Scientist: What are we starting from, and how does it sit?

The target, a Gfo/Idh/MocA family protein from Alphaproteobacteria, or possibly one domain of it: MIRWGLIGASTIAREWVIGAIRAAGGEVVSVMSSSEERGQAYAAENGIAKAVASLDDLVGDAGVDAVYISTTNELHHAQALAAIHAGKHVLCEKPLAMNLNDGCEMVLKACEAGVVIGTNHHLRNAATHRAMREAIAAGRIGRAIA

The starting minibinder, 63 residues long: SNSNGALILAPRIVEEDGEYVLTLTVYDKNGDEIKIYRARSADKKEFMALIFKAIQKAILFAS

Predicted complex (target, then binder):
Amino acid sequence: MIRWGLIGASTIAREWVIGAIRAAGGEVVSVMSSSEERGQAYAAENGIAKAVASLDDLVGDAGVDAVYISTTNELHHAQALAAIHAGKHVLCEKPLAMNLNDGCEMVLKACEAGVVIGTNHHLRNAATHRAMREAIAAGRIGRAIA
Amino acid sequence: SNSNGALILAPRIVEEDGEYVLTLTVYDKNGDEIKIYRARSADKKEFMALIFKAIQKAILFAS
């Protein structure tokens, strides 16, 4: 059973992702919103036991195994790295990052931390994924992951 | 446990003949393809659940 934390009290998570996680046998145990009031209301409306107002409280929660990131695009990179550093698996809404180099860094850091990283929905062709995979294998972005 | 980490999840979703079709490719830390999960459904809510089922299987595989 995977215990999910939501980074972002989003409409897409409410309408699609929370239900999908539960139908797949997972749990949604925590939600982070920078607005404490909105986070608490969101948690109550969606049957989520915990609402937190800081990223550190969400990614530092031992009761969270994986995070789903649905915040604005420019926040994905930093939020994913924080979750990776805390040893959490990451599913990030598209786009994974604002540019290829940031995306490759996120993948390399996930490799270093021994966690899984992916996008929730990726319609881009295999060339983008191949370029990131090849950059990792060649060590062009950061150090190679053992 | 198997904590080899570095699994990269690369979902590809297409629509075919009124159905959503998922191919979730799993790459290892060396960039090699090691697993593929497939799913399809005409119903979007059901399809979203199948996506998360595949993702959770991939996470458990990596653990």

Colleague: The binder's first strand pairs with the target's strand at Ile117, while its helix lies across a largely hydrophobic patch that includes the target's Trp4, Trp16, Ile21 and Leu91. The structures and every change in binding are computed, with no measurement to confirm them.

Scientist: What does F52W do? That helix phenylalanine packs against the target's Trp4, Val17, Ala20, Ile21 and Leu91.

Colleague: Predicted affinity rises, and this becomes the current lead. Trp52 keeps those neighbours and also reaches the target's Tyr68 and Asn120, so the larger ring probably fills the pocket more completely.

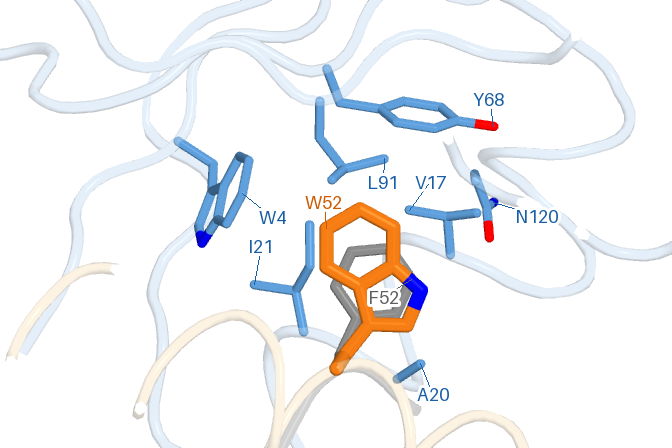
F52W among the target's Trp4, Ile21, Tyr68 and Leu91, with the old side chain gray, the new one orange and target residues blue. The close-ups each come from a single predicted structure, whose polar contacts are dashed; only those that persist from model to model count as bonds in the text.

Scientist: And I55L? Ile55, a helical turn along, rests on the target's Trp4 and Leu91.

Colleague: It is predicted to bind worse. Leucine keeps Leu91 but loses Trp4, and the binder shifts. The two side chains are the same size, so the position of the branch seems to matter.

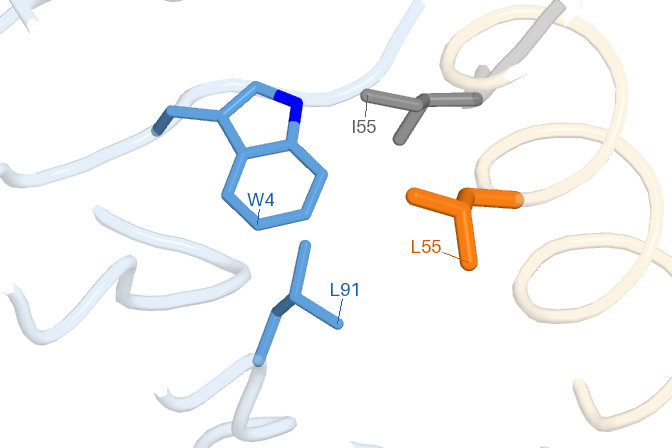
I55L beside the target's Trp4 and Leu91.

Scientist: In the first strand, Ile8 touches the target's Val107 and Ile136. What happens with I8R?

Colleague: Predicted affinity falls. Arginine retains only Val107, and the binder moves. A charged group is probably a poor match for these nonpolar neighbours.

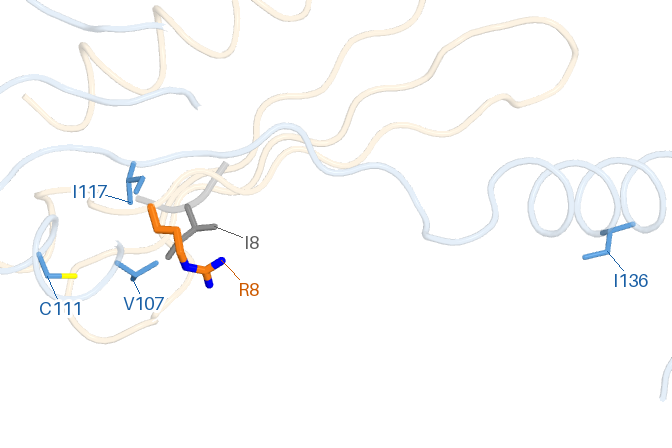
I8R with the target's Val107, Cys111, Ile117 and Ile136.

Scientist: How about M48V, where the helix lies against the target's Trp16?

Colleague: Predicted affinity holds level, so Met48 stays. Valine still packs on Trp16, suggesting that a shorter hydrophobic side chain suffices.

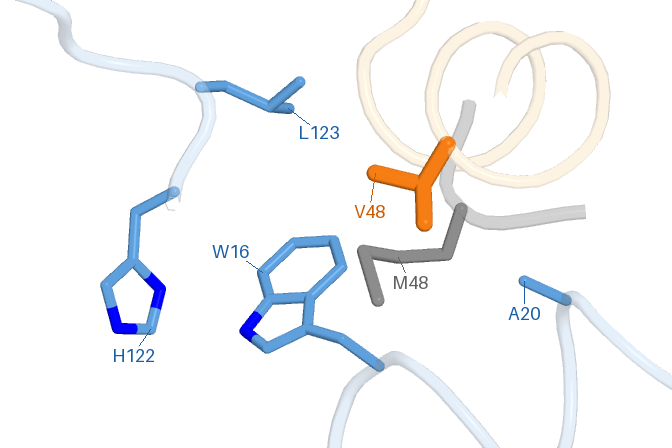
M48V near the target's Trp16 and Ala20.

Scientist: Next door, Ala49 only grazes the target's Ala20, Ala23 and Ala24. What comes of A49Q?

Colleague: It is predicted to bind about as well, and is not kept. Glutamine settles against Ala20 and Ala23, but its polar amide may gain little from their methyl groups.

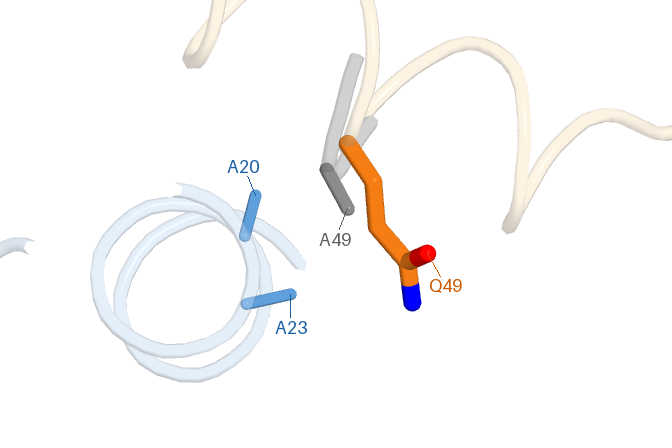
A49Q facing the target's Ala20 and Ala23.

Scientist: And A10N, in the first strand? The alanine now just brushes the target's His129.

Colleague: That one is predicted to bind worse. Asparagine only skims the target's Thr119 and His122, the binder shifts, and its Ile8 and Tyr27 lose their contacts with the target's Ile136 and Arg133. The larger polar group may not sit easily here.

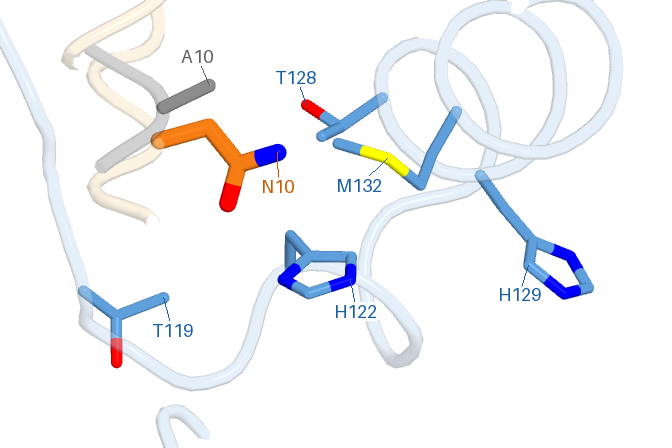
A10N near the target's Thr119, His122 and His129.

Scientist: Pro11 follows in that strand, against the target's His121. What does P11R do?

Colleague: Predicted affinity rises, giving a new current lead. Arg11 packs on the target's Asn120, and the binder's Leu9 gains a backbone hydrogen bond with the target's Thr119. Proline restricts the backbone and lacks an amide hydrogen, so removing it may help the strands pair.

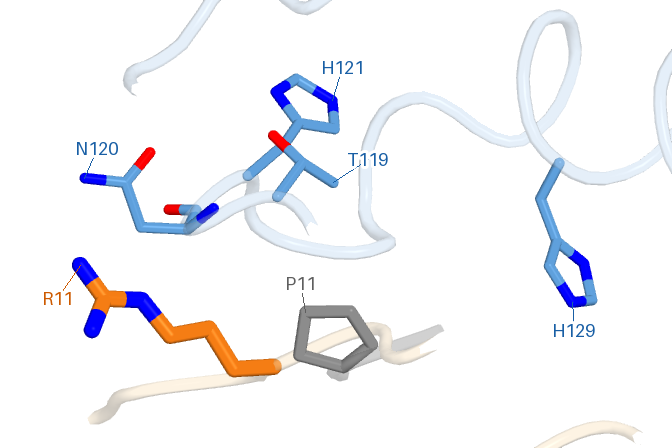
P11R beside the target's Thr119, Asn120 and His121.

Scientist: What about K29E? This loop lysine makes only glancing contact with the target's Cys111 and Ile136.

Colleague: Predicted affinity falls, even though the glutamate forms a salt bridge with the target's Arg140. The contacts don't explain the loss.

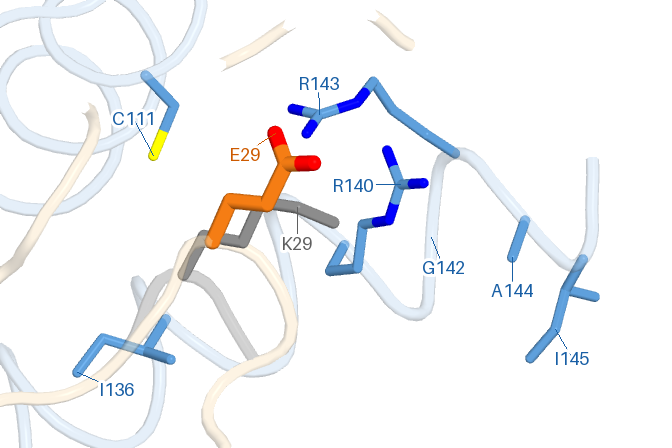
K29E with the target's Cys111, Ile136 and Arg140.

Scientist: The next step combines A6S and W52M. Ala6, in the first strand, touches the target's Cys111, and Trp52 occupies the pocket by its Trp4. How does the pair fare?

Colleague: It is predicted to bind far worse. Ser6 adds a hydrogen bond to the Cys111 backbone, while Met52 picks up the target's Ala24 but loses Val17 and Tyr68. The binder's Ile55 also leaves Trp4. An underfilled pocket is a plausible cause, though neither mutation is tried alone.

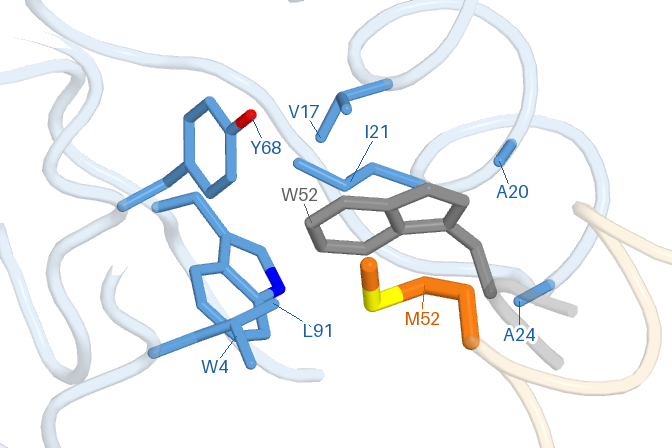
W52M among the target's Trp4, Val17, Ala24 and Tyr68.

Scientist: And K45R? That helix lysine scarcely reaches the target's Trp16.

Colleague: Predicted affinity is essentially unchanged, so Lys45 stays. Arginine packs on Trp16 and hydrogen-bonds to the backbone of the target's Glu15. The binder's Gly31 loses a hydrogen bond with the target's Arg133, which may offset that.

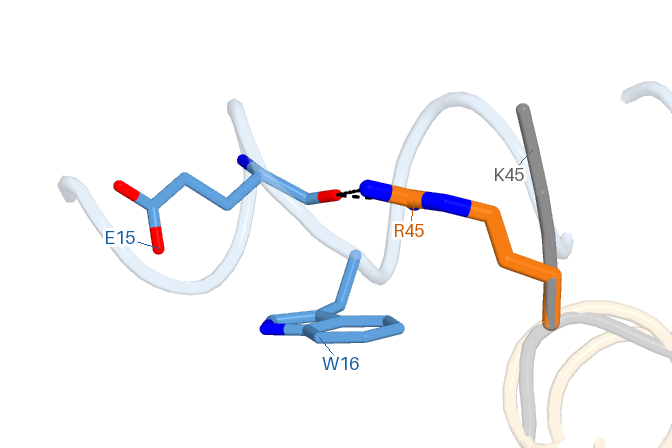
K45R by the target's Glu15 and Trp16, with the old binder laid onto the new pose.

Scientist: Gln56, in the helix, touches the target's Ile2 and hydrogen-bonds to its Trp4 and the backbone of its Ala24. What does Q56M do?

Colleague: It is predicted to bind much the same, and Gln56 remains. Methionine gives up those bonds but packs against the target's Ile2, Trp4, Ile21, Ala24 and Gly26, apparently an even trade.

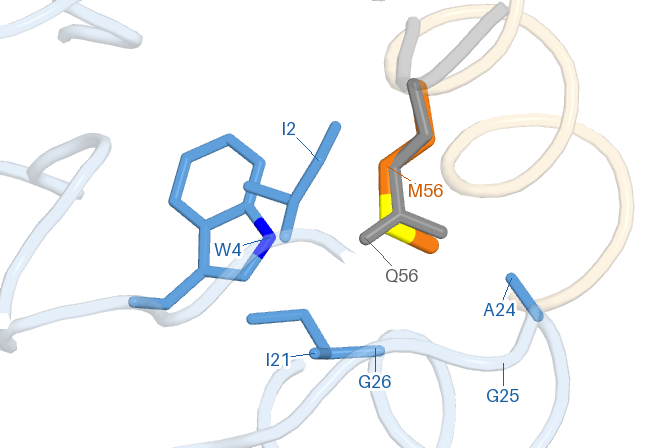
Q56M among the target's Ile2, Trp4, Ile21 and Ala24.

Scientist: What about K45R together with A49V? The old residues lightly touch the target's Trp16 and its alanines around Ala23, respectively.

Colleague: Predicted affinity rises, and both enter the current lead. Arg45 makes the same contacts as before, and Val49 packs on the target's Ala20 and Ala23. Since K45R alone is neutral, valine's nonpolar fit probably contributes, but it may need the arginine alongside.

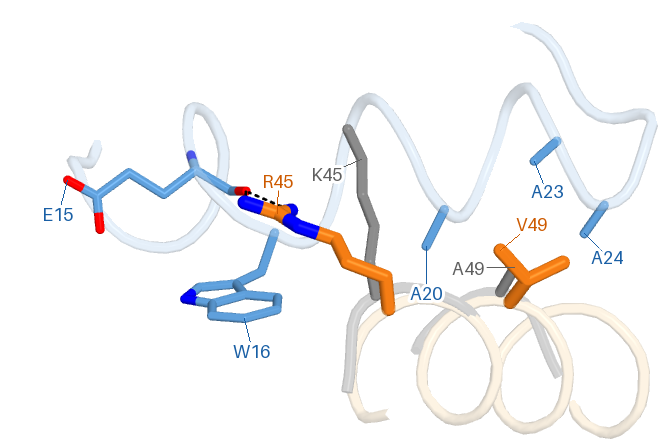
K45R and A49V with the target's Glu15, Trp16, Ala20 and Ala23.

Scientist: And I55V with Q56I? Ile55 lies on the target's Trp4 and Leu91, and Gln56 still bonds to Trp4 and Ala24.

Colleague: Predicted affinity falls sharply. Val55 touches Leu91 and the target's Asn120 but loses Trp4, while Ile56 packs around Trp4 and Ala24 without hydrogen bonds. The binder shifts, and its Leu9 loses a backbone bond with the target's Ile117. Losing Trp4 echoes I55L, but either mutation could be responsible.

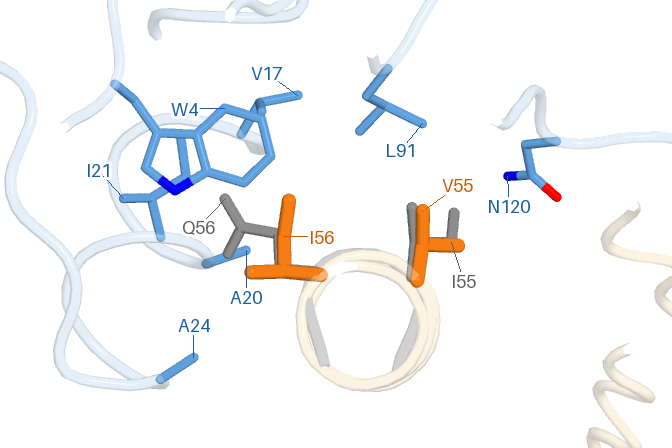
I55V and Q56I near the target's Trp4, Ala24 and Leu91, with the old binder laid onto the new pose.

Scientist: The binder's own Glu15, in the first strand, has no lasting contact with the target. What does E15R do?

Colleague: It is predicted to bind better and becomes the current lead. Arg15 has no lasting contact either, but the strand pairing rearranges: the binder's Ala6 now makes backbone bonds with the target's Val115 and Ile117, and its Leu7 packs on Ile136. The effect looks indirect, perhaps electrostatic, and the contacts leave the cause open.

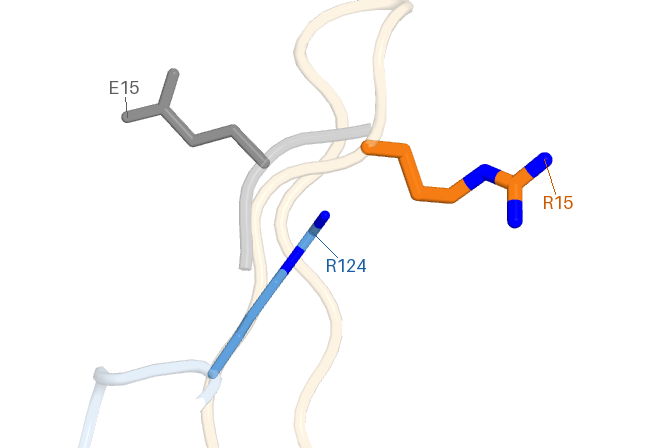
E15R with the target's Arg124.

Scientist: How about L60Q, where the far end of the helix rests on the target's Ile2?

Colleague: Predicted affinity hardly moves, and Leu60 stays. Glutamine only brushes the target's Met1 and Ile2, so this peripheral packing probably contributes little.

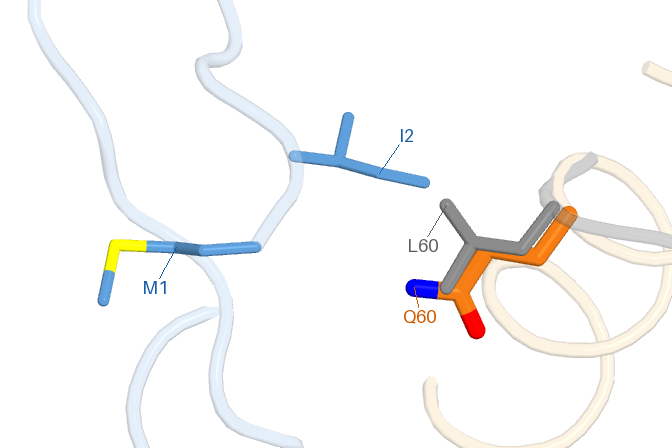
L60Q beside the target's Met1 and Ile2.

Scientist: And R11H? By now Arg11 only grazes the target's His121.

Colleague: It is predicted to bind worse, although histidine hydrogen-bonds to the target's Asn120 and the backbones of Thr119 and His121. The strand slips back toward its earlier pairing, losing the backbone bonds from the binder's Ala6, which may outweigh the local gains.

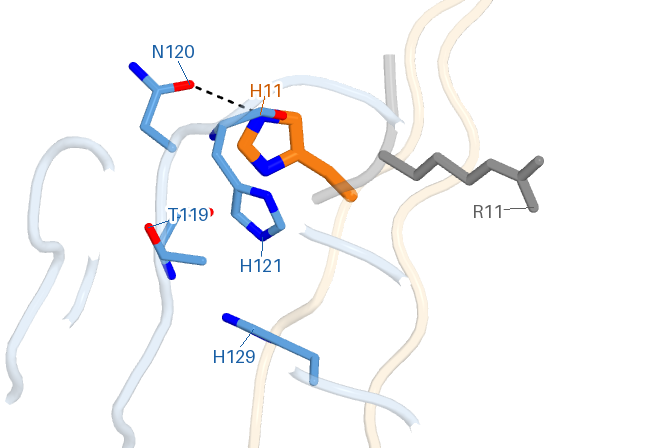
R11H with the target's Thr119, Asn120 and His121.

Scientist: Which design comes out best overall?

Colleague: The one carrying P11R, E15R, K45R, A49V and F52W. It is predicted to bind far better than the start, with a confidently modelled interface.

Its sequence: SNSNGALILARRIVREDGEYVLTLTVYDKNGDEIKIYRARSADKREFMVLIWKAIQKAILFAS

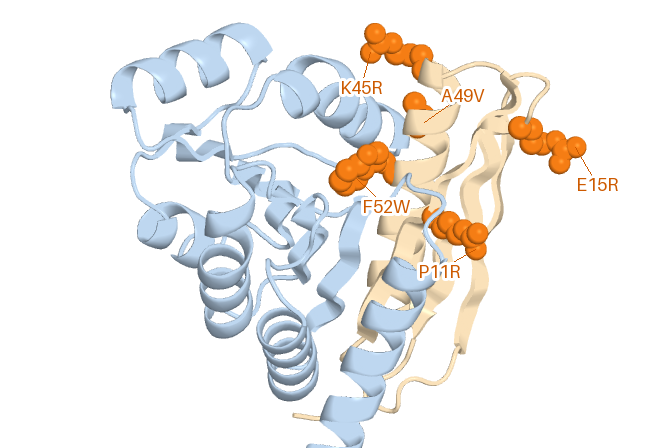
The whole final complex, with the target pale blue, the binder pale orange and the side chains changed from the start as orange spheres.

Scientist: So what does this target want from a binder?

Colleague: The predictions favor a paired strand alongside a closely fitted helix. Binder positions 6, 8, 10 and 12 make backbone bonds along the target from Val115 to His121. That strand does best with hydrophobic Ile8, small Ala10, and arginine at 11 and 15.

On the helix, they favor tryptophan at 52 to fill the pocket, isoleucine at 55 against the target's Trp4 and Leu91, and Arg45 with Val49 over the target's Trp16, Ala20 and Ala23. Position 56 accepts glutamine or methionine, 48 accepts methionine or valine, and 60 tolerates glutamine.

They argue against arginine at 8, asparagine at 10, proline or histidine at 11, glutamate at 29 and leucine at 55, as well as the pairs A6S with W52M and I55V with Q56I. An added hydrogen bond or salt bridge alone does not ensure higher predicted affinity.